# Side-chain swaps in a minibinder against the PurH MGS-like domain

The starting design was a 64-residue helical minibinder with no reliably predicted position on its target, the MGS-like domain of the bifunctional purine biosynthesis protein PurH from Listeria monocytogenes serotype 4b. Nothing here was measured experimentally; structures and binding effects alike were computed.

Target: MKRALISVSDKNGIVPFAEKLVELGVEIISTGGTKAAFEQAGVPVTGIEEVTEFPEMLDGRVKTLHPAIHGGLLARRDTAEHMEAIAAHDIKPIDLVVVNLYPFQETIQKSGVTLEEAIENIDIGGPSMLRSAAKNYAAVTVVV

Starting binder: GPDEEDERQTKLRVLIAFISFLREAPNPNPALIRSAERRLERLMEDFTPEESAEAERLMRRFLA

Modelled complex:
């Protein structure tokens, strides 16, 4: 199962995008206001606490730092030891992180840059999640 | 390798979802759509025949 962690400050457009992902067989993991928006729209969503099995504490900040999330981002899919290690700790792979959908769209619209160039130039919230994704770029796609 | 194939399949689905989303947005951006489409084409250049058939099936269903 392919999995996307979606946590955005600007929710405009995120529900229709997530609906397309679900139709394509991607599981949505989310938290906070983003999760609430998915639930209200009827988008199937797994709470981050179900992945970490950790109660929501410290206004949700502990959940994004949990080893289950970082393990899912950091594990090399081509390495049996990594996949066995995350499975032994009930850590599932995370294949996509979405943190800032709309600033990205506006940037491309204004300049005619390629999608590749635009991705490289976007400043991104959620530094812990992005550092984890960057370390395992071959297995994780980031839309920022 | 198997990890590289899995990455290609993830990128395929993300690009299809993104293009579909962009086409259905209230104010579609043709330049952004073309950029996403070009990236999809580049991704598919390295596909095996099996991967290409799956990609075409998904594109017909979601981007027709």
């Amino acid at each position: 199962m392919k999995r996307a962690l979606i946590s955005v400050s600007d929710k405009n457009g995120i529900v229709p995008f997530a609906e397309k992902l679900v139709e394509l067989g991607v599981e949505i993991i989310s938290t906070g206001g983003t999760k609430a928006a998915f639930e209200q729209a009827g988008v199937p969503v797994t709470g981050i606490e179900e992945v970490t099995e950790f109660p929501e504490m410290l206004d949700g900040r502990v959940k994004t730092l949990h080893p289950a999330i970082h393990g899912g981002l950091l594990a090399r899919r081509d390495t049996a030891e990594h996949m066995e290690a995350i499975a032994a700790h009930d850590i599932k792979p995370i294949d996509l992180v979405v943190v800032n959908l709309y600033p990205f769209q506006e940037t491309i619209q204004k300049s005619g840059v390629t999608l590749e160039e635009a991705i490289e130039n976007i400043d991104i919230g959620g530094p812990s999640m992005l550092r984890s994704a960057a370390k395992n770029y071959a297995a994780v796609t980031v839309v920022v | 390798g198997p990890d590289e194939e899995d990455e290609r399949q993830t990128k395929l689905r993300v690009l299809i979802a993104f293009i579909s989303f962009l086409r259905e947005a209230p104010n579609p951006n043709p330049a952004l759509i073309r950029s996403a489409e070009r990236r999809l084409e580049r991704l598919m250049e390295d596909f095996t025949p099996e991967e290409s058939a799956e990609a075409e099936r998904l594109m017909r269903r979601f981007l027709a």

Each variant was built on the incumbent, the best design so far, and compared with it.

## E7R

Predicted call for E7R: enhanced binding, making it the incumbent. The binder gained a credible pose, with R7 on its first helix resting against target loop residues Y137 and A138. Either adding arginine or removing glutamate could have been responsible.

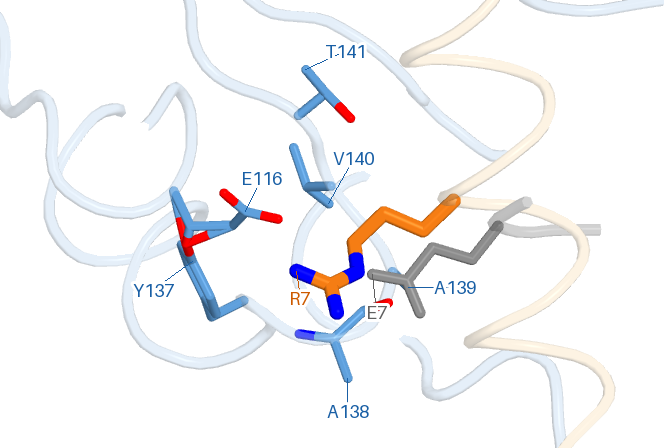
E7R near target Y137 and A138, with the old side chain gray, the new one orange and target residues blue. Here and below, any dashes link polar atoms that lie close in one sampled model; only those that persist from model to model count as bonds in the text.

## D3A/D6E

I'd call D3A/D6E a predicted loser, and it was dropped. Binder D3 had hydrogen-bonded to the backbone of target R77 and D78, which alanine only grazed. Position 6 also lost its salt bridge to target K2. Either loss might have hurt.

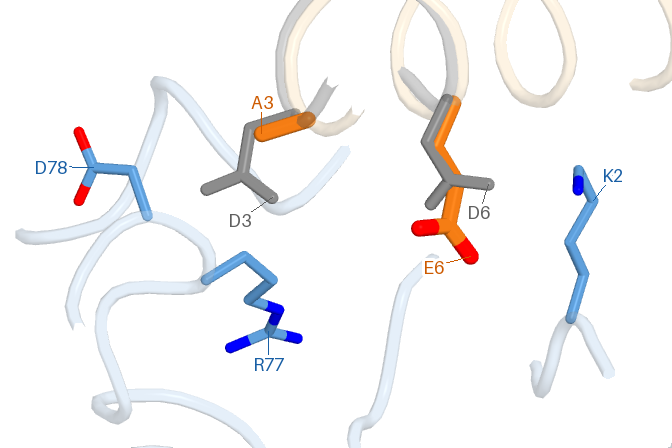
D3A/D6E near target K2, R77 and D78, with the old binder laid onto the new pose.

## Q9S/F18Q

For predicted binding, Q9S/F18Q was beneficial, and both swaps stayed. Position 9 skimmed target K2 either way. Binder F18 had lain against target F17, L101 and F104, while glutamine kept only F17. The contacts did not explain the gain.

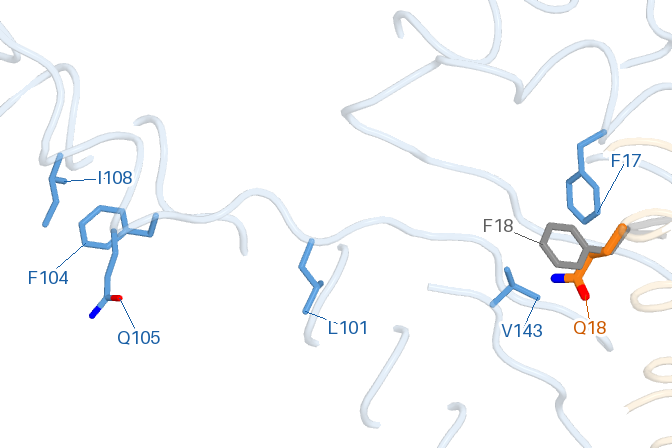
F18Q near target F17, L101 and F104.

## R7I

Under R7I, the modelled interaction was slightly favored, so isoleucine was carried forward. It gave up arginine's hydrogen bonds to target Y137 and sat against target A139 instead. That suggested the earlier gain owed more to removing glutamate than to those bonds.

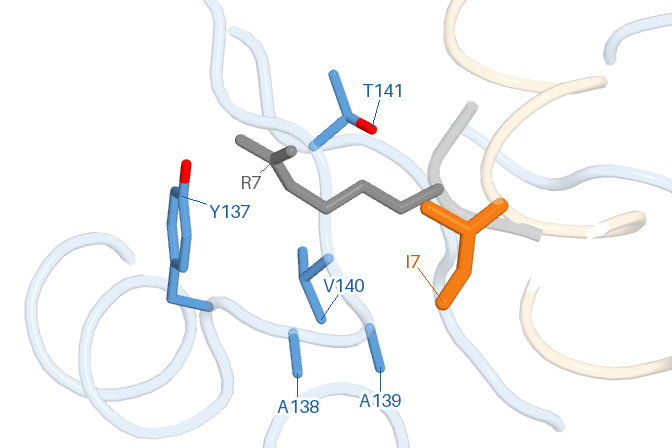
R7I beside target Y137, A138 and A139.

## A17Q

Predicted call for A17Q: greatly reduced binding, so alanine stayed. Binder A17 had nestled among target F17, K20 and L21, and glutamine left no dependable pose. A longer, polar side chain probably could not fit that largely greasy spot.

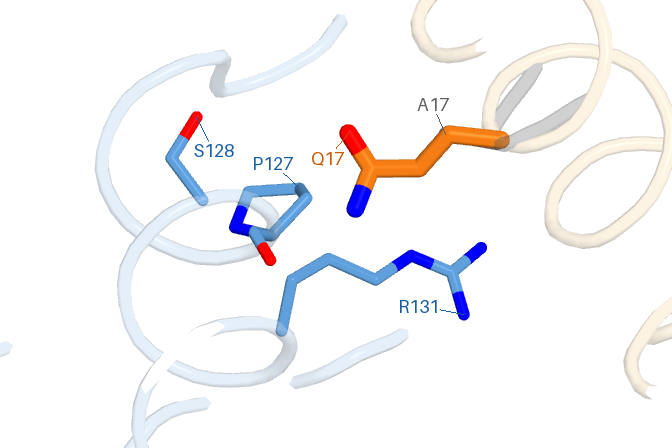
A17Q with target P127, S128 and R131, the old binder laid onto the new pose.

## K11R

I'd call K11R neutral in the prediction, and it was not kept. Lysine had brushed target T141, whereas arginine hydrogen-bonded to target Y137. Packing against target K2 and F17 was lost elsewhere, perhaps cancelling the benefit.

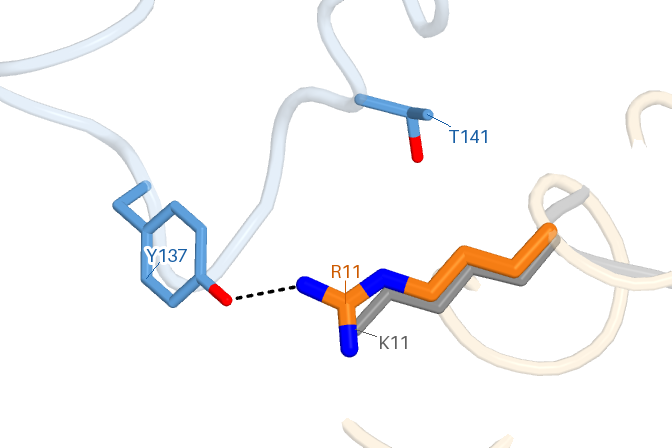
K11R beside target Y137 and T141.

## A17W

As far as computed binding went, A17W was severely detrimental and was rejected. Alanine's fit against target F17, K20 and L21 again gave way to an uncertain pose. With both polar and aromatic replacements failing, size looked like the problem.

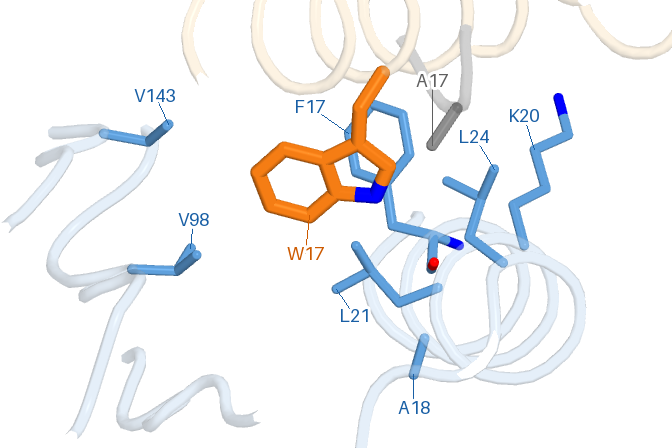
A17W among target F17, K20, L21 and L24.

## F21A

With F21A, the predicted interaction was favored, giving a new incumbent. Phenylalanine had touched target G13, P16 and F17; alanine met only P16. The rigid ring may have kept the helix from seating comfortably, despite reaching more of the surface.

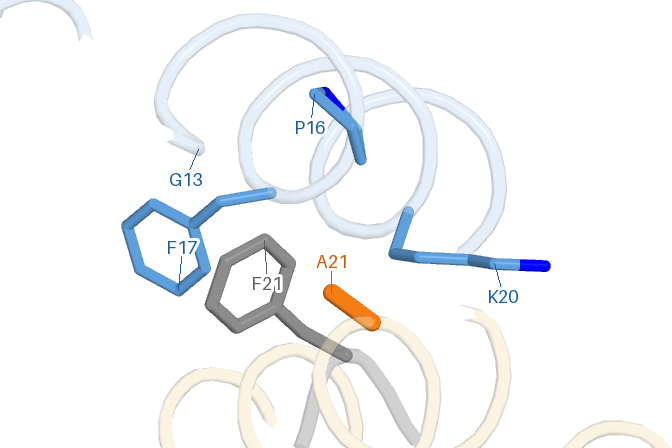
F21A near target G13, P16 and F17.

## T10Y/V14W/Q18W

Predicted call for T10Y/V14W/Q18W: sharply reduced binding, and all three were discarded. Binder T10 had hydrogen-bonded to target K2, V14 had rested on target F17 and L96, and Q18 on F17. No trustworthy pose survived. The aromatics probably overcrowded this face, though none was tested alone.

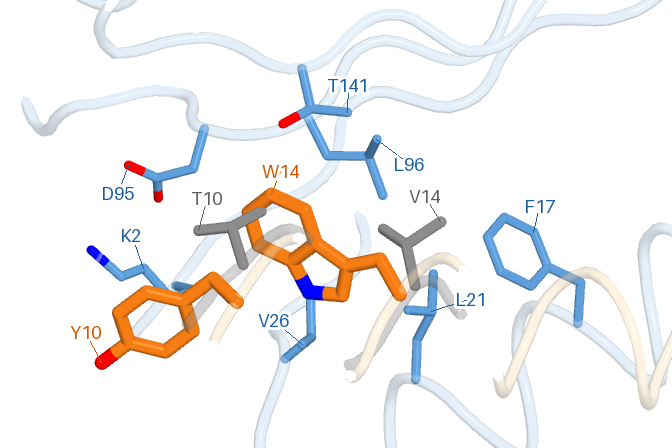
V14W and T10Y near target K2, F17, D95 and L96.

## V14M

I'd call V14M neutral for modelled binding, so valine stayed. Methionine preserved the packing against target F17 and L96 and also reached target V143. The hydrophobic patch apparently accepted a longer, flexible chain without rewarding it.

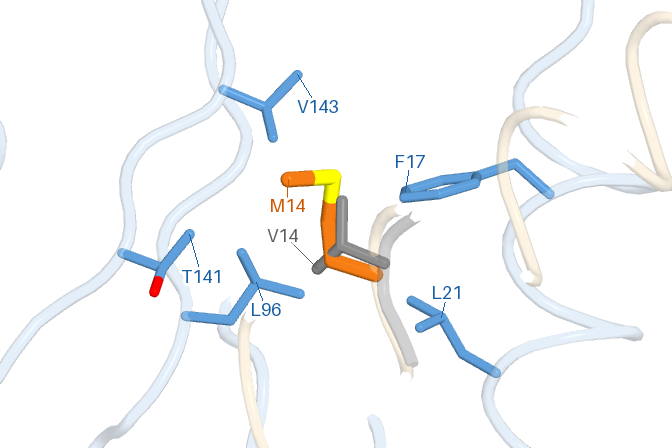
V14M against target F17, L96 and V143.

## D3A/I7R/E50D

For expected binding, D3A/I7R/E50D was neutral, and the incumbent stood. A3 lost the hydrogen bond to target D78's backbone, while R7 made one to target A138's backbone, possibly an even trade. Position 50, on the binder's third helix, made no lasting contact either way.

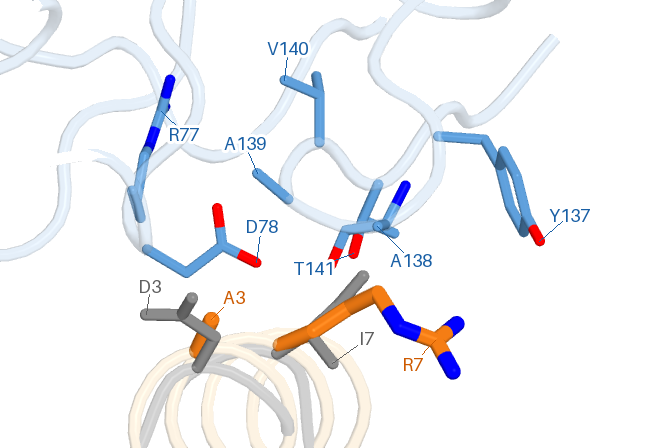
I7R and D3A near target R77, D78 and A138.

## S9Q

Under S9Q, the computed interaction was essentially unaffected, and serine remained. Both residues merely grazed target K2. This reversal hinted that F18Q had driven the earlier paired gain.

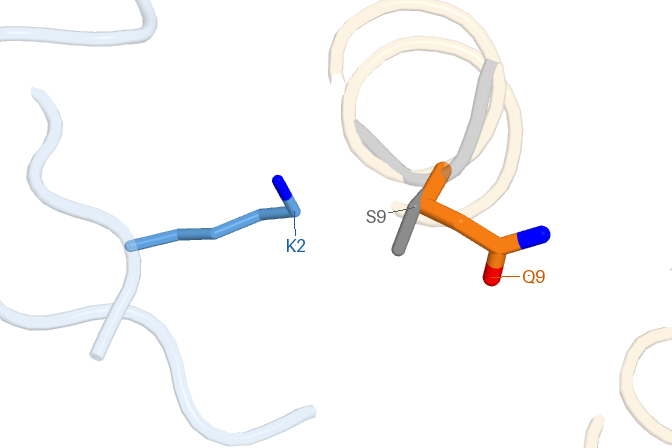
S9Q beside target K2.

## D6E

Predicted call for D6E alone: no real change, so it was set aside. Like aspartate, glutamate formed a salt bridge and a backbone hydrogen bond with target K2. Either acid seemed able to serve that lysine.

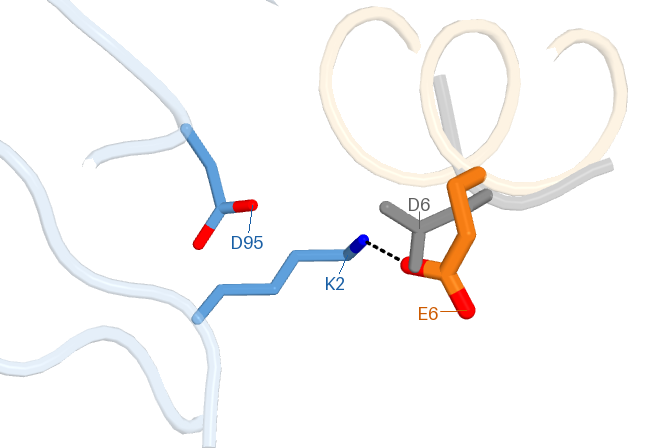
D6E near target K2 and D95.

## D6E/I7R/L22Q

I'd call D6E/I7R/L22Q a narrow predicted winner, and all three were adopted. R7 kept isoleucine's contacts with target A138 and A139 and added hydrogen bonds to target Y137. E6 lacked the salt bridge to target K2 here, and position 22 stayed off the interface. No single swap could take the credit.

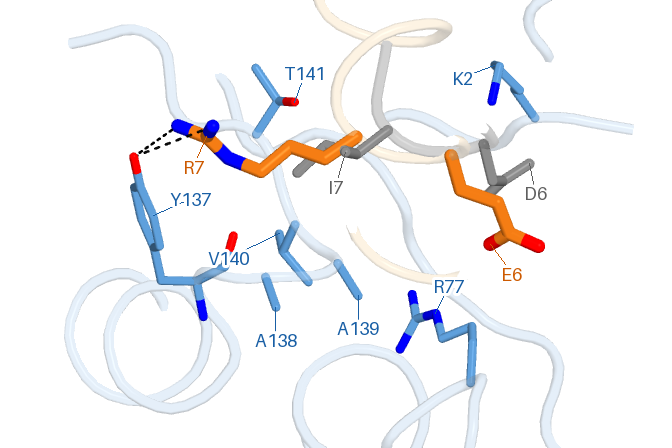
I7R and D6E near target K2, Y137, A138 and A139.

## R7F/S9Y

As far as predicted binding went, R7F/S9Y was detrimental and was dropped. Phenylalanine spread across target A138 through T141 but could not replace arginine's hydrogen bonds to Y137. Y9 made no stable contact, and binder D3 lost its bond to target R77's backbone. Either swap could have been at fault.

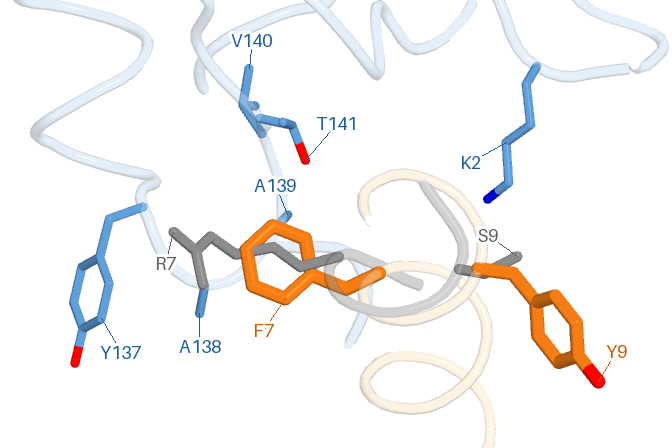
R7F/S9Y near target K2 and Y137 through T141.

## D3A/A25S/P30E

Under D3A/A25S/P30E, the modelled interaction was slightly favored, and this became the incumbent. A3 surrendered hydrogen bonds to the backbone of target R77 and D78 but removed a negative charge beside D78, which may have compensated. Binder positions 25, in a loop, and 30, on the second helix, never held steady contact. The source of the gain stayed unclear.

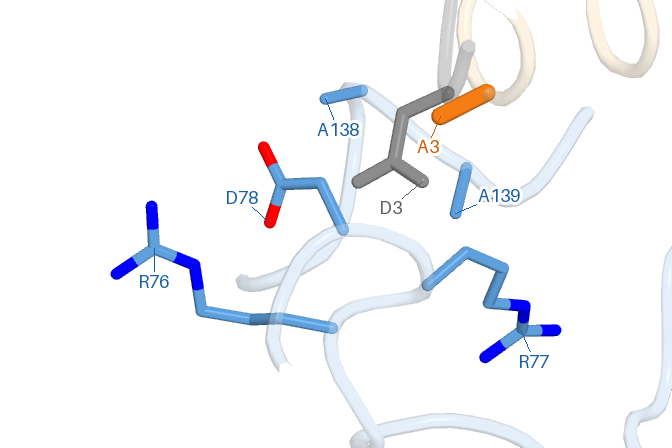
D3A near target R77, D78 and A138.

## A21M/E24D/A31G

Predicted call for A21M/E24D/A31G: binding about the same, so none was kept. M21 reached beyond target P16 to G13 and F17, as phenylalanine once had, perhaps tolerated because it could flex. Binder D24 preserved the salt bridge to target K20, and position 31 remained outside the interface.

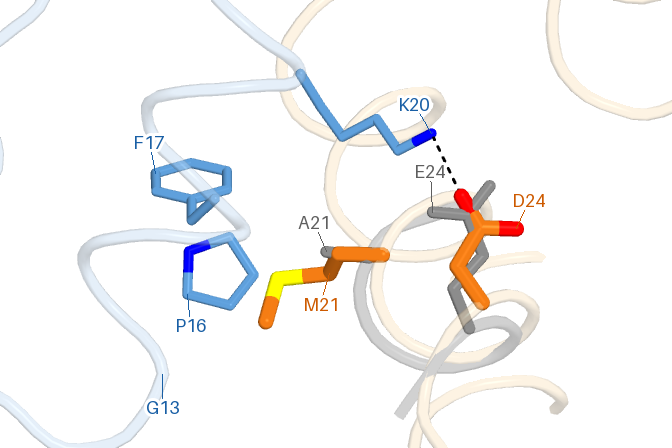
A21M and E24D near target G13, P16, F17 and K20.

## E6N/I16L/S20E

I'd call E6N/I16L/S20E a heavy predicted loser, and it was rejected. N6 hydrogen-bonded to target K2, D95 and A139 but lacked the charge for a salt bridge, and binder T10 and R13 also lost their hold on K2. E20 forfeited serine's hydrogen bond to target K20, while L16 still met target L24. Disruption around the two lysines was a plausible cause, though the swaps were not separated.

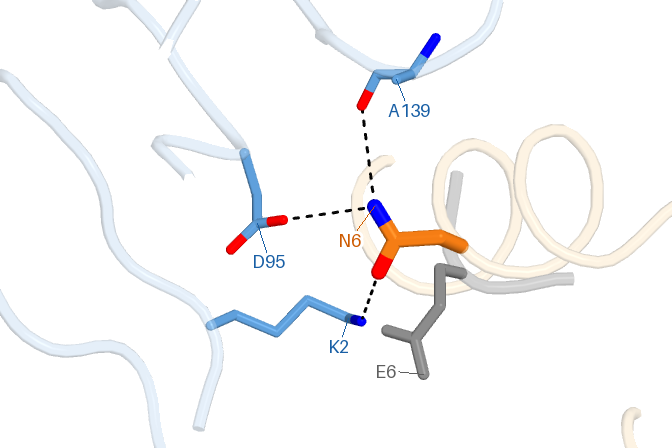
E6N near target K2, D95 and A139.

## The best design and what this target wanted

The D3A/A25S/P30E variant was the best overall, with a confidently modelled interface and far better predicted binding than the start. In total it carried D3A/D6E/E7R/Q9S/F18Q/F21A/L22Q/A25S/P30E.

Final binder: GPAEEERRSTKLRVLIAQISAQRESPNPNEALIRSAERRLERLMEDFTPEESAEAERLMRRFLA

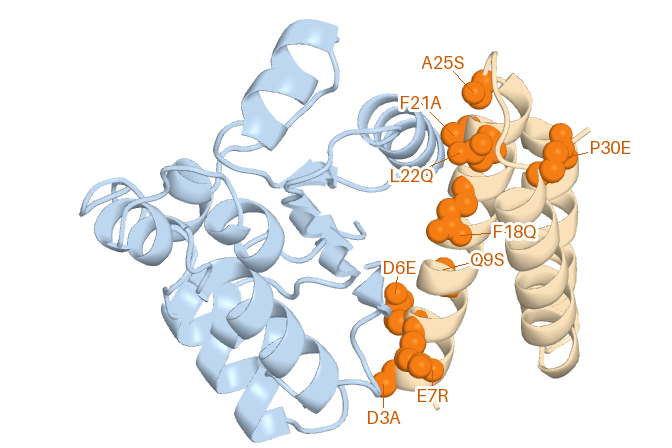
The final complex, with the target pale blue, the binder pale orange and side chains that differ from the start as orange spheres.

The predictions favored an interface carried by the binder's first helix. At its center, a small A17 fitted against target F17, K20 and L21, and valine or methionine at 14 covered target F17 and L96. Binder I16 met target L24, supported by L58 and F62 from the third helix. Alanine was preferred to phenylalanine at 21, as glutamine probably was at 18.

Around that center, the models favored polar partners for the target's lysines: an acid at 6 with T10 for K2, and S20 with an acid at 24 for K20. Arginine or isoleucine at 7 suited the target's Y137 to A139 loop.

The predictions argued against glutamate at 7, enlarging residue 17, and loading 10, 14 and 18 with aromatics together. Less certainly, they also argued against disturbing the partners of both target lysines at once.